Edits to a minibinder against an iron chaperone

The target was an iron chaperone from Bifidobacterium tsurumiense, possibly a single domain of the full protein.

Target sequence: MTENAVDAKLIEEYIAEQPEERQAILRKVHETIDAAIGQYTATMAYGMPTYRGRRNIIHFASQKHLLGIYPGSQAIVQFAEELKPYKTSKGAIQFPFDKPIPYELIGRIAKWGYGQQS

The site spanned strands and loops, combining an aromatic and nonpolar patch (Tyr46, Met48, Tyr70) with polar groups (Gln63, Ser89) and basic side chains (Arg52, Arg54, Arg55, Lys64, Lys90). The starting design, a 92-residue helical minibinder, met it with helices 1 and 4 and served as the first lead.

Starting sequence: SKDEKAIEALEKILKILYSIDSKDFSEEEYKKAYYEVKDIYDNAKELSKELLDLILQVMYYIENALGGKADDDFDDFIEKAEDMYEELKESQ

Computed backbone of the complex, before any changes:
Amino acid sequence: MTENAVDAKLIEEYIAEQPEERQAILRKVHETIDAAIGQYTATMAYGMPTYRGRRNIIHFASQKHLLGIYPGSQAIVQFAEELKPYKTSKGAIQFPFDKPIPYELIGRIAKWGYGQQS
Amino acid sequence: SKDEKAIEALEKILKILYSIDSKDFSEEEYKKAYYEVKDIYDNAKELSKELLDLILQVMYYIENALGGKADDDFDDFIEKAEDMYEELKESQ
Repeated sequence: MTENAVDAKLIEEYIAEQPEERQAILRKVHETIDAAIGQYTATMAYGMPTYRGRRNIIHFASQKHLLGIYPGSQAIVQFAEELKPYKTSKGAIQFPFDKPIPYELIGRIAKWGYGQQS
Repeated sequence: SKDEKAIEALEKILKILYSIDSKDFSEEEYKKAYYEVKDIYDNAKELSKELLDLILQVMYYIENALGGKADDDFDDFIEKAEDMYEELKESQ
């Protein structure tokens, strides 16, 4: 299956360029989002791994001290109660690398965002 | 074409905006971002008034952030820029 292999390669190349100690976390982020959403195109929008359906659904980025998750403002409003423990902006969620990463929450946010495009 | 130039400008602007949104920028990083946005503005005078106004507002935001006066309008720039980007991509 060449389409999925190409998508995985772009994201794996991004992850391989990140500090080694983060790579396992970032791979699990990718696996979580991949499992949570159906049909998507993997791309490197704005320098970030991006999962695109009809429009961009969600991005992630490895920053110096935090994992950035960018699901768009509607997703942040939708999940506001569960996001209270985390620093957020209107369109971004910050998950510090030195704290547990809530993969299950990330997956639900991605799934919700995917569902909004159909 | 004008649409292709607008898409390129928006991609550059969104990359800068997401970088700012992703971390605390140093003074030097804000200065670099300011001049990158200014270069986009100066080289894209044929773009729509709406897009040029957005780029100018991003420059003002960065300039104010350098003066220690960051405000909450920043997230609106990302949403507006993405909406313009998606509309242009859909018309391609």

All structures and binding effects here were computed and would need confirmation by experiment. Each mutant was made from the current lead, the best design up to that point. Edits always refer to the binder.

Mutant 1. The predicted interaction of E79Y/E90D lost strength against the current lead. In helix 4, Glu79 had formed a salt bridge with target Lys90, and Glu90 another with target Arg54. The mutant could not be placed reliably, so its contacts were unknown. Tyrosine lacks the charge and aspartate has less reach, so either bridge may have suffered.

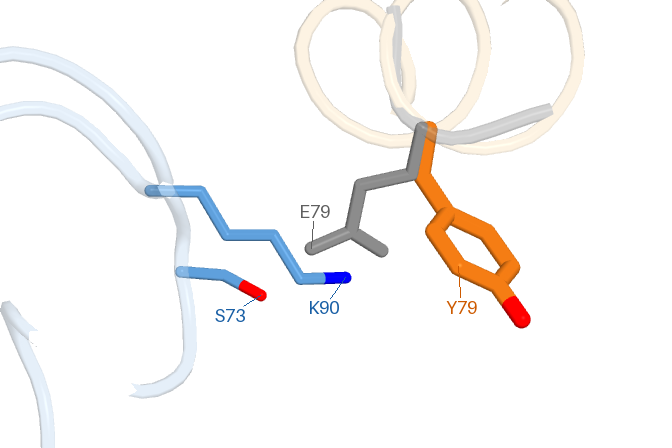
E79Y near target Ser73 and Lys90, overlaid on the earlier pose, with the old side chain gray, the new one orange and target residues blue. The close-ups each come from a single predicted structure, whose polar contacts are dashed; only those that persist from model to model count as bonds in the text.

Mutant 2. Y18V/D75H, compared with the current lead, was predicted to reduce affinity. Tyr18 in helix 1 had rested against target Tyr46, Met48 and Tyr70, while Asp75 in helix 4 lay against target Ser89 and Lys90 and hydrogen-bonded to the latter's backbone. No dependable binding geometry emerged. Valine probably covered too little of the aromatic patch, and histidine removed a negative charge beside a lysine.

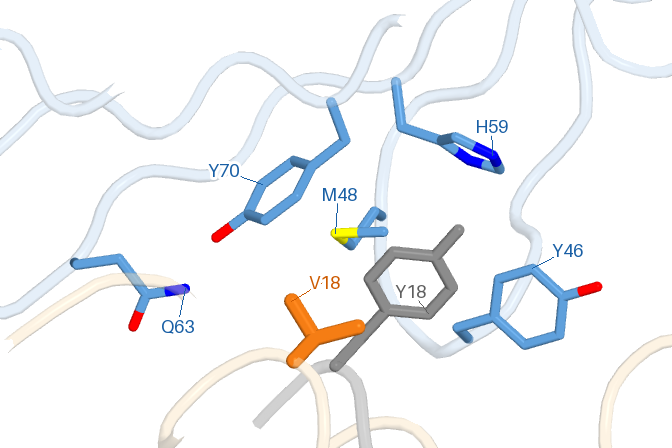
Y18V with target Tyr46, Met48, His59, Gln63 and Tyr70.

Mutant 3. With E11D/D21K, predicted affinity was raised greatly over the current lead. In helix 1, Glu11 had only grazed target Tyr46, whereas Asp11 packed against it and hydrogen-bonded to its backbone. Lys21, like Asp21, hydrogen-bonded to target Ser89. Binder Lys15, Tyr85 and Lys89 also gained contact with target Gly47, Tyr46 and Arg52, respectively. The shorter acid may have allowed a closer fit, although neither edit was tested alone. Both were carried forward in the new lead.

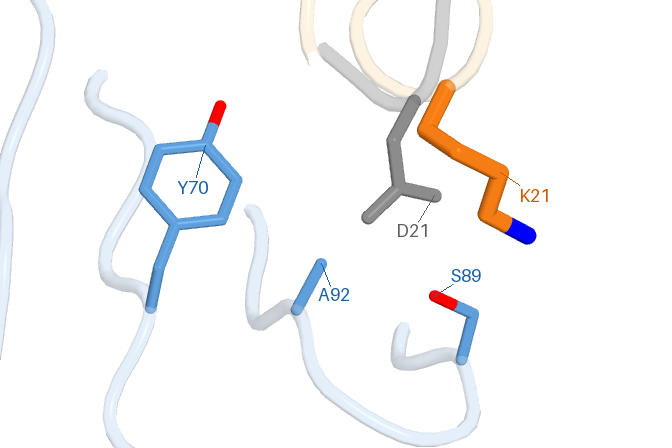
D21K with target Tyr70, Ser89 and Ala92.

Mutant 4. After K15L/Y85L, the binder was expected to bind far more loosely than the current lead. Lys15 had lain along target Tyr46 and Gly47, and Tyr85 had met Tyr46 from helix 4. The modelled complex was too uncertain to interpret. Branched leucines may have replaced a long flexible chain and a flat ring poorly, despite being hydrophobic.

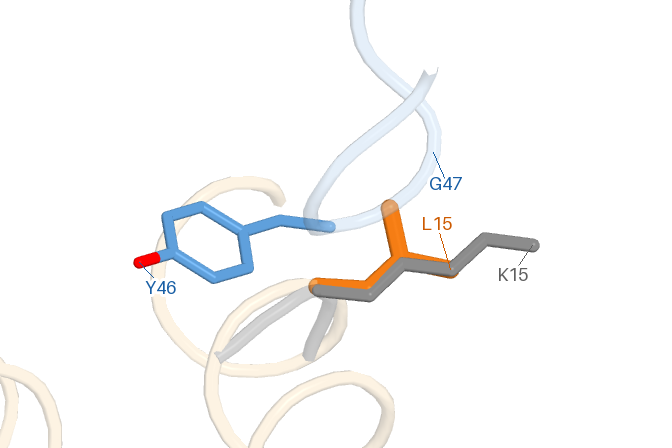
K15L near target Tyr46 and Gly47, overlaid on the earlier pose.

Mutant 5. The computed effect of K15S/Y18V on binding, judged against the current lead, was a large reduction. Ser15 still touched target Tyr46 but not Gly47, and Val18 kept target Tyr46 and Met48 but not Tyr70. The binder shifted, losing the hydrogen bond from its Lys21 to target Ser89 and the salt bridge from its Asp83 to target Arg55. The smaller side chains apparently gave helix 1 too little support.

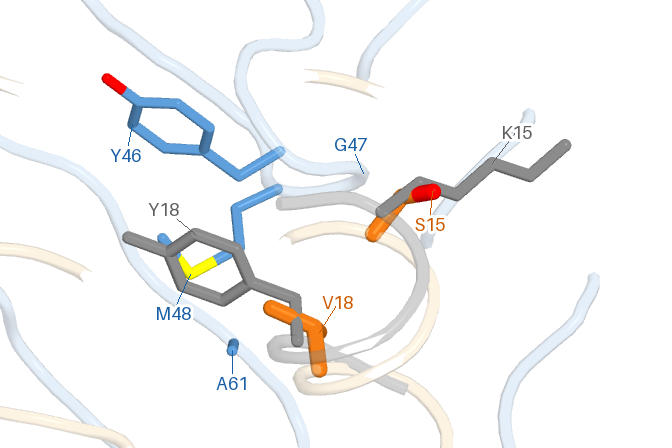
Y18V and K15S with target Tyr46, Gly47, Met48 and Ala61, the old binder overlaid on the new pose.

Mutant 6. Relative to the current lead, Y85I/E86H made a much poorer predicted binder. Tyr85 had contacted target Tyr46, while Glu86 formed a salt bridge with target Arg52, lay against Arg55 and hydrogen-bonded to the Asn56 backbone. No trustworthy pose was obtained. Losing an acid among arginines was a plausible cause, as was losing the neighbouring ring.

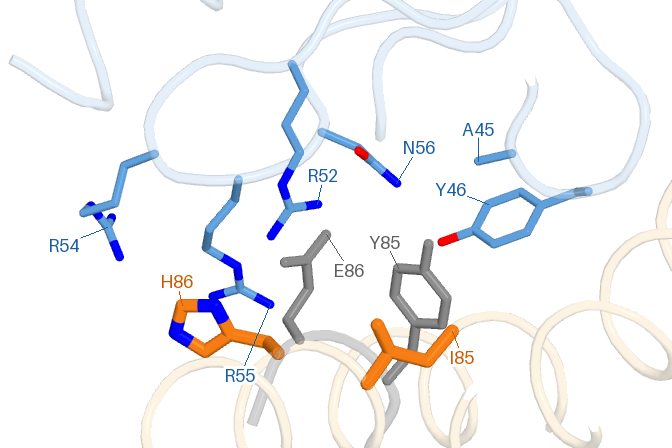
E86H and Y85I near target Tyr46, Arg52, Arg55 and Asn56, overlaid on the earlier pose.

Mutant 7. The modelled interaction of Y18F/E90F was weaker than that of the current lead. Phe18 kept the contacts with target Tyr46, Met48 and Tyr70. Phe90 leaned on target Arg52 in place of the salt bridge to Arg54, and binder Asp83 and Glu86 lost hold of target Arg55, with Glu86 also releasing Asn56. A new backbone hydrogen bond from binder Lys21 to target Gln94 did not compensate. These losses pointed toward position 90, without clearing Y18F.

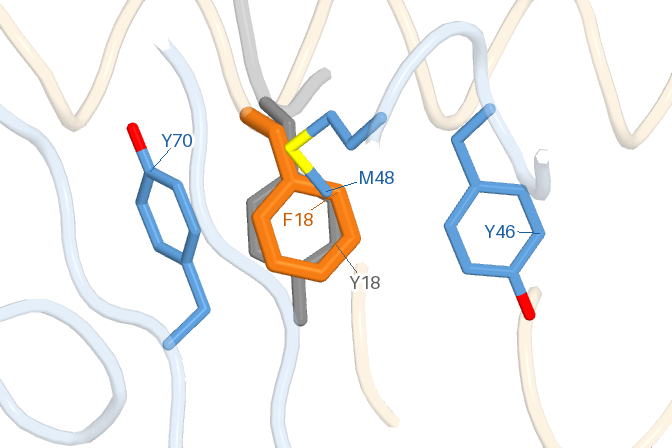
Y18F with target Tyr46, Met48 and Tyr70.

Mutant 8. K23N/L56K was predicted to enhance affinity over the current lead. Lys23, in the loop after helix 1, had made no lasting contact. Asn23 hydrogen-bonded to target Gln63 and the Lys64 backbone, and packed against Lys64. Binder Glu29 gained a salt bridge to that lysine, while the bridge from binder Asp83 to target Arg55 was lost. A neutral amide probably suited this spot better than a positive charge. Position 56, in helix 3, had no persistent target contact before or after, though an indirect effect remained possible. This mutant became the current lead.

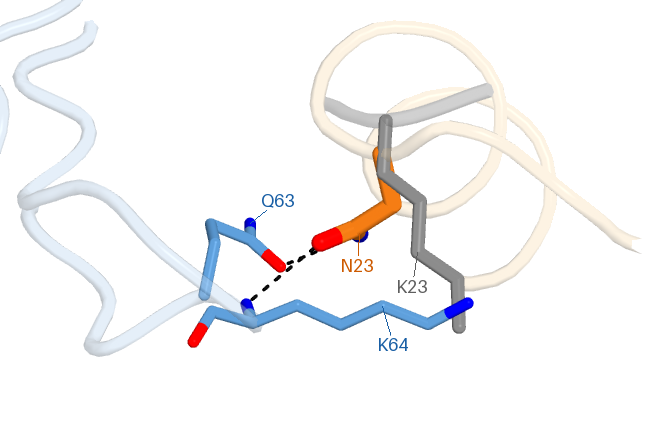
K23N with target Gln63 and Lys64.

Mutant 9. With S22G/K89P, computed affinity fell far below that of the current lead. Ser22 had packed against target Gln63 and hydrogen-bonded to Tyr70, but glycine only brushed them. Pro89 gave up the contact with target Arg52, and binder Glu90 lost a salt bridge to target Arg55. Both substitutions tend to destabilize helices, which may have added to the cost.

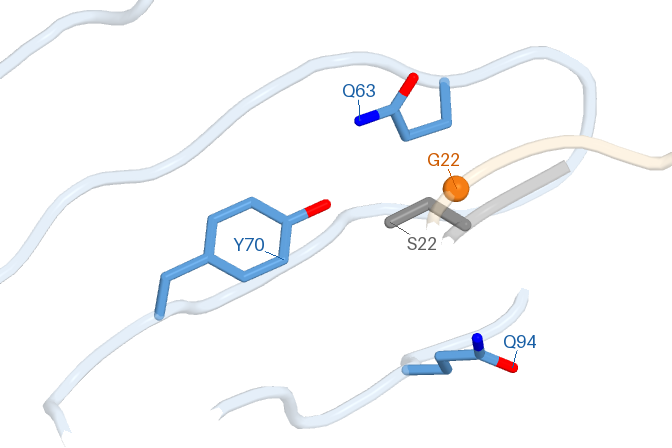
S22G with target Gln63, Tyr70 and Gln94.

Mutant 10. After L14K/D83L, the binder was expected to bind much less tightly than the current lead. Leu14 had packed against target Tyr46, whereas Asp83 no longer held a stable contact. The mutant's placement was unresolved. Lysine may have put a charge into a nonpolar contact, and D83L removed an acid near the target's arginines.

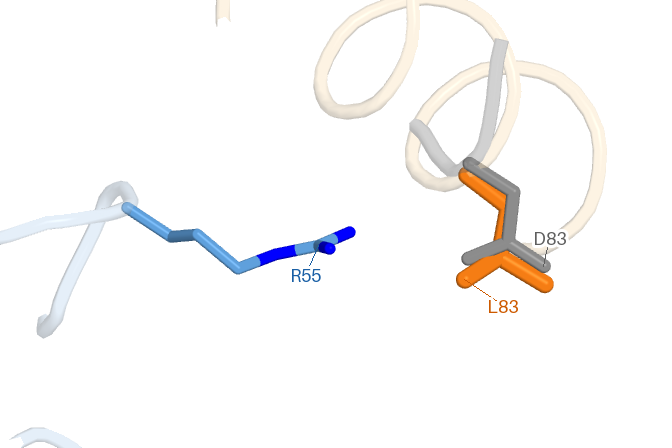
D83L near target Arg55, overlaid on the earlier pose.

Mutant 11. The predicted effect of Y18S/D76E, set against the current lead, was a large loss of binding. Tyr18 had spanned target Tyr46, Met48 and Tyr70, while Asp76 only skimmed target Lys90. No reliable complex was modelled. Removing the ring seemed a likelier cause than lengthening a peripheral acid.

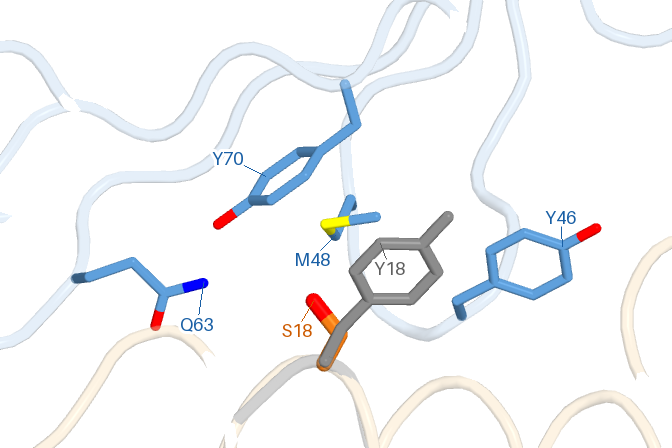
Y18S near target Tyr46, Met48, Gln63 and Tyr70, overlaid on the earlier pose.

Mutant 12. Relative to the current lead, N23H/E90D made a poorer predicted binder. His23 still lay against target Lys64 but lacked the asparagine's hydrogen bonds. Asp90 hardly reached target Arg54, where Glu90 had bridged to both Arg54 and Arg55. The bonds from binder Ser22 to target Tyr70 and binder Glu29 to target Lys64 also disappeared. Side-chain geometry thus seemed to matter even where charge was unchanged.

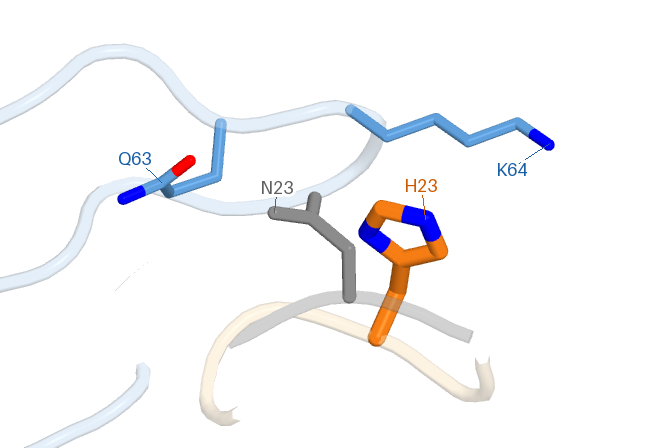
N23H with target Gln63 and Lys64.

Mutant 13. The computed interaction of N23W/Y85K lost much strength against the current lead. Trp23 left target Gln63 and Lys64 for Lys87, Ala92 and Gln94, and Lys85 hydrogen-bonded to target Tyr46 instead of packing on it. The binder moved, gaining contacts through its Asp24 and Asp75, but its Asp11 lost target Tyr46 and its Lys15 lost Gly47. Tryptophan may have been too bulky for the original loop position.

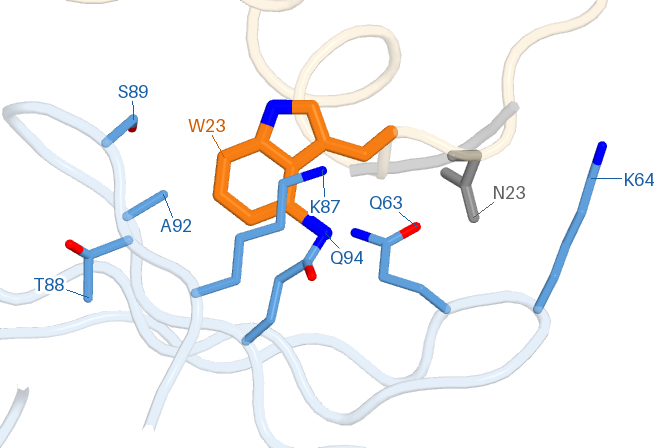
N23W with target Gln63, Lys64, Lys87, Ala92 and Gln94.

Mutant 14. D75G/Y85F was predicted to reduce affinity sharply from the current lead. Gly75 and Phe85 kept only marginal contact with their respective target partners, Lys90 and Tyr46. Binder Asp11 and Lys15 again lost target Tyr46 and Gly47, respectively. New polar contacts from binder Asp76, Glu79 and Asp83 did not make up the difference, suggesting that the fit around Tyr46 mattered more.

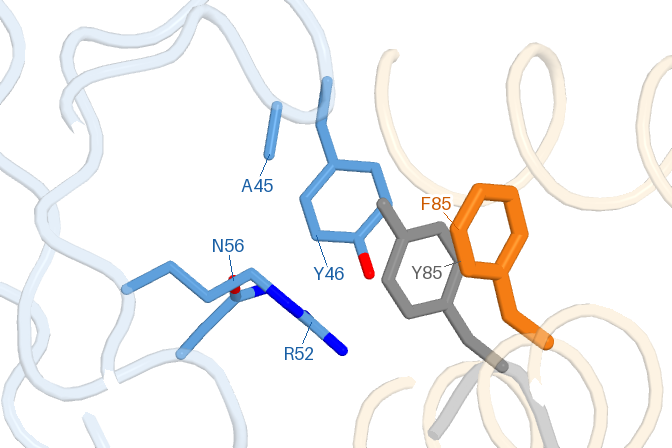
Y85F with target Ala45, Tyr46, Arg52 and Asn56.

Mutant 15. With D11F/Y85V, predicted affinity was far lower than in the current lead. Both original residues had packed against target Tyr46, and Asp11 had also bonded to its backbone. The binding mode was left uncertain. Phenylalanine cannot make that side-chain hydrogen bond, and valine probably fell short of the ring.

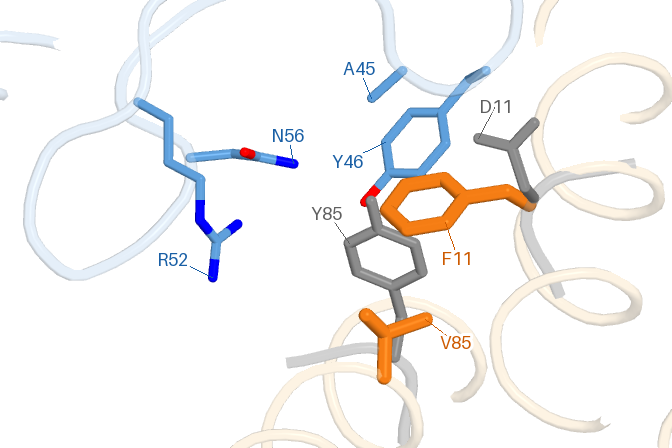
D11F and Y85V near target Ala45, Tyr46, Arg52 and Asn56, overlaid on the earlier pose.

Mutant 16. After S22N/E79Q, modelled binding was much looser than in the current lead. Asn22 preserved the contact with target Gln63 and the hydrogen bond to Tyr70, but binder Asn23 and Glu29 lost their bonds to target Lys64. Neutral Gln79 lost the salt bridge to target Lys90. The missing charge, or a loop displaced by the larger residue at 22, could have been responsible.

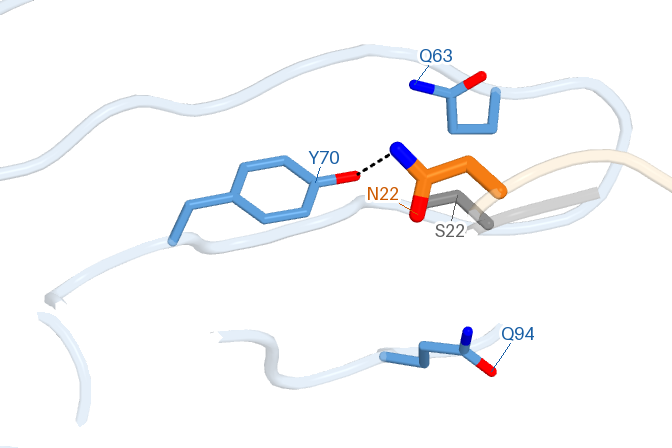
S22N with target Gln63, Tyr70 and Gln94.

Mutant 17. The computed effect of L14F/Y85F on binding was a large reduction from the current lead. Both phenylalanines packed against target Tyr46, as their predecessors had. Binder Asp76, Glu79 and Glu82 gained polar contacts, while binder Lys15, Glu86 and Lys89 lost those with target Gly47, Asn56 and Arg52, respectively. This exchange did not clearly explain so large a drop.

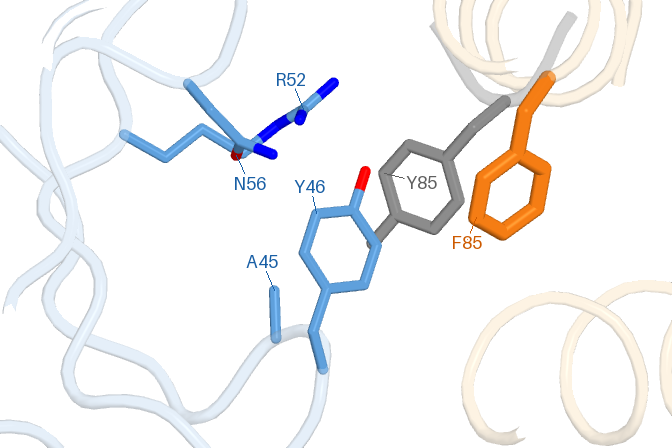
Y85F with target Ala45, Tyr46, Arg52 and Asn56.

Mutant 18. Relative to the current lead, L14W/E29W made a far poorer predicted binder. Leu14 had contacted target Tyr46, and Glu29 in helix 2 had paired with target Lys64. No credible pose resulted. Trp14 may have crowded the tyrosine, and Trp29 could not form the salt bridge.

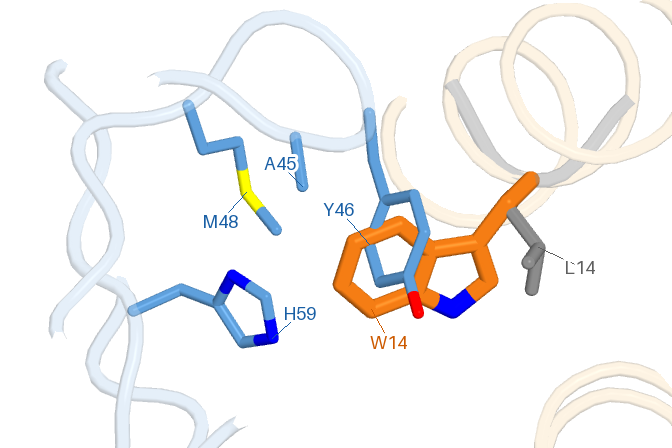
L14W near target Ala45, Tyr46, Met48 and His59, overlaid on the earlier pose.

The best design overall was mutant 8, carrying E11D/D21K/K23N/L56K. It had a confidently modelled interface and far stronger predicted binding than the start.

Final sequence: SKDEKAIEALDKILKILYSIKSNDFSEEEYKKAYYEVKDIYDNAKELSKELLDLIKQVMYYIENALGGKADDDFDDFIEKAEDMYEELKESQ

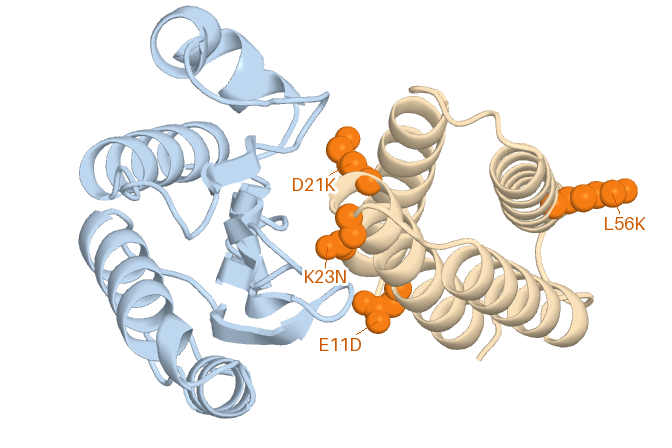
The final complex, with the target pale blue, the binder pale orange and side chains that differ from the start as orange spheres.

Because the edits came in pairs, preferences at single positions remained inferences. The predictions favored a close fit around target Tyr46, made by a short hydrogen-bonding acid at binder position 11, leucine at 14, a long lysine at 15 and tyrosine at 85. An aromatic ring at 18 extended this packing to target Met48 and Tyr70. Small polar residues, binder Ser22 and Asn23, suited target Tyr70, Gln63 and Lys64, while binder Lys21 in the final model reached the target's Lys90 backbone and Ala92.

The basic surroundings favored long acidic side chains: binder Glu29 for target Lys64, Glu79 for Lys90, Glu86 for Arg52, and Glu90 for Arg54 and Arg55. Binder Asp75 and Lys89 added packing against target Lys90 and Arg52, respectively. The predictions argued against shrinking the ring at 18, replacing Tyr85 even with phenylalanine, adding bulk at 11, 14 or 23, neutralizing or shortening the bridging glutamates, and placing glycine or proline in the contacting helices.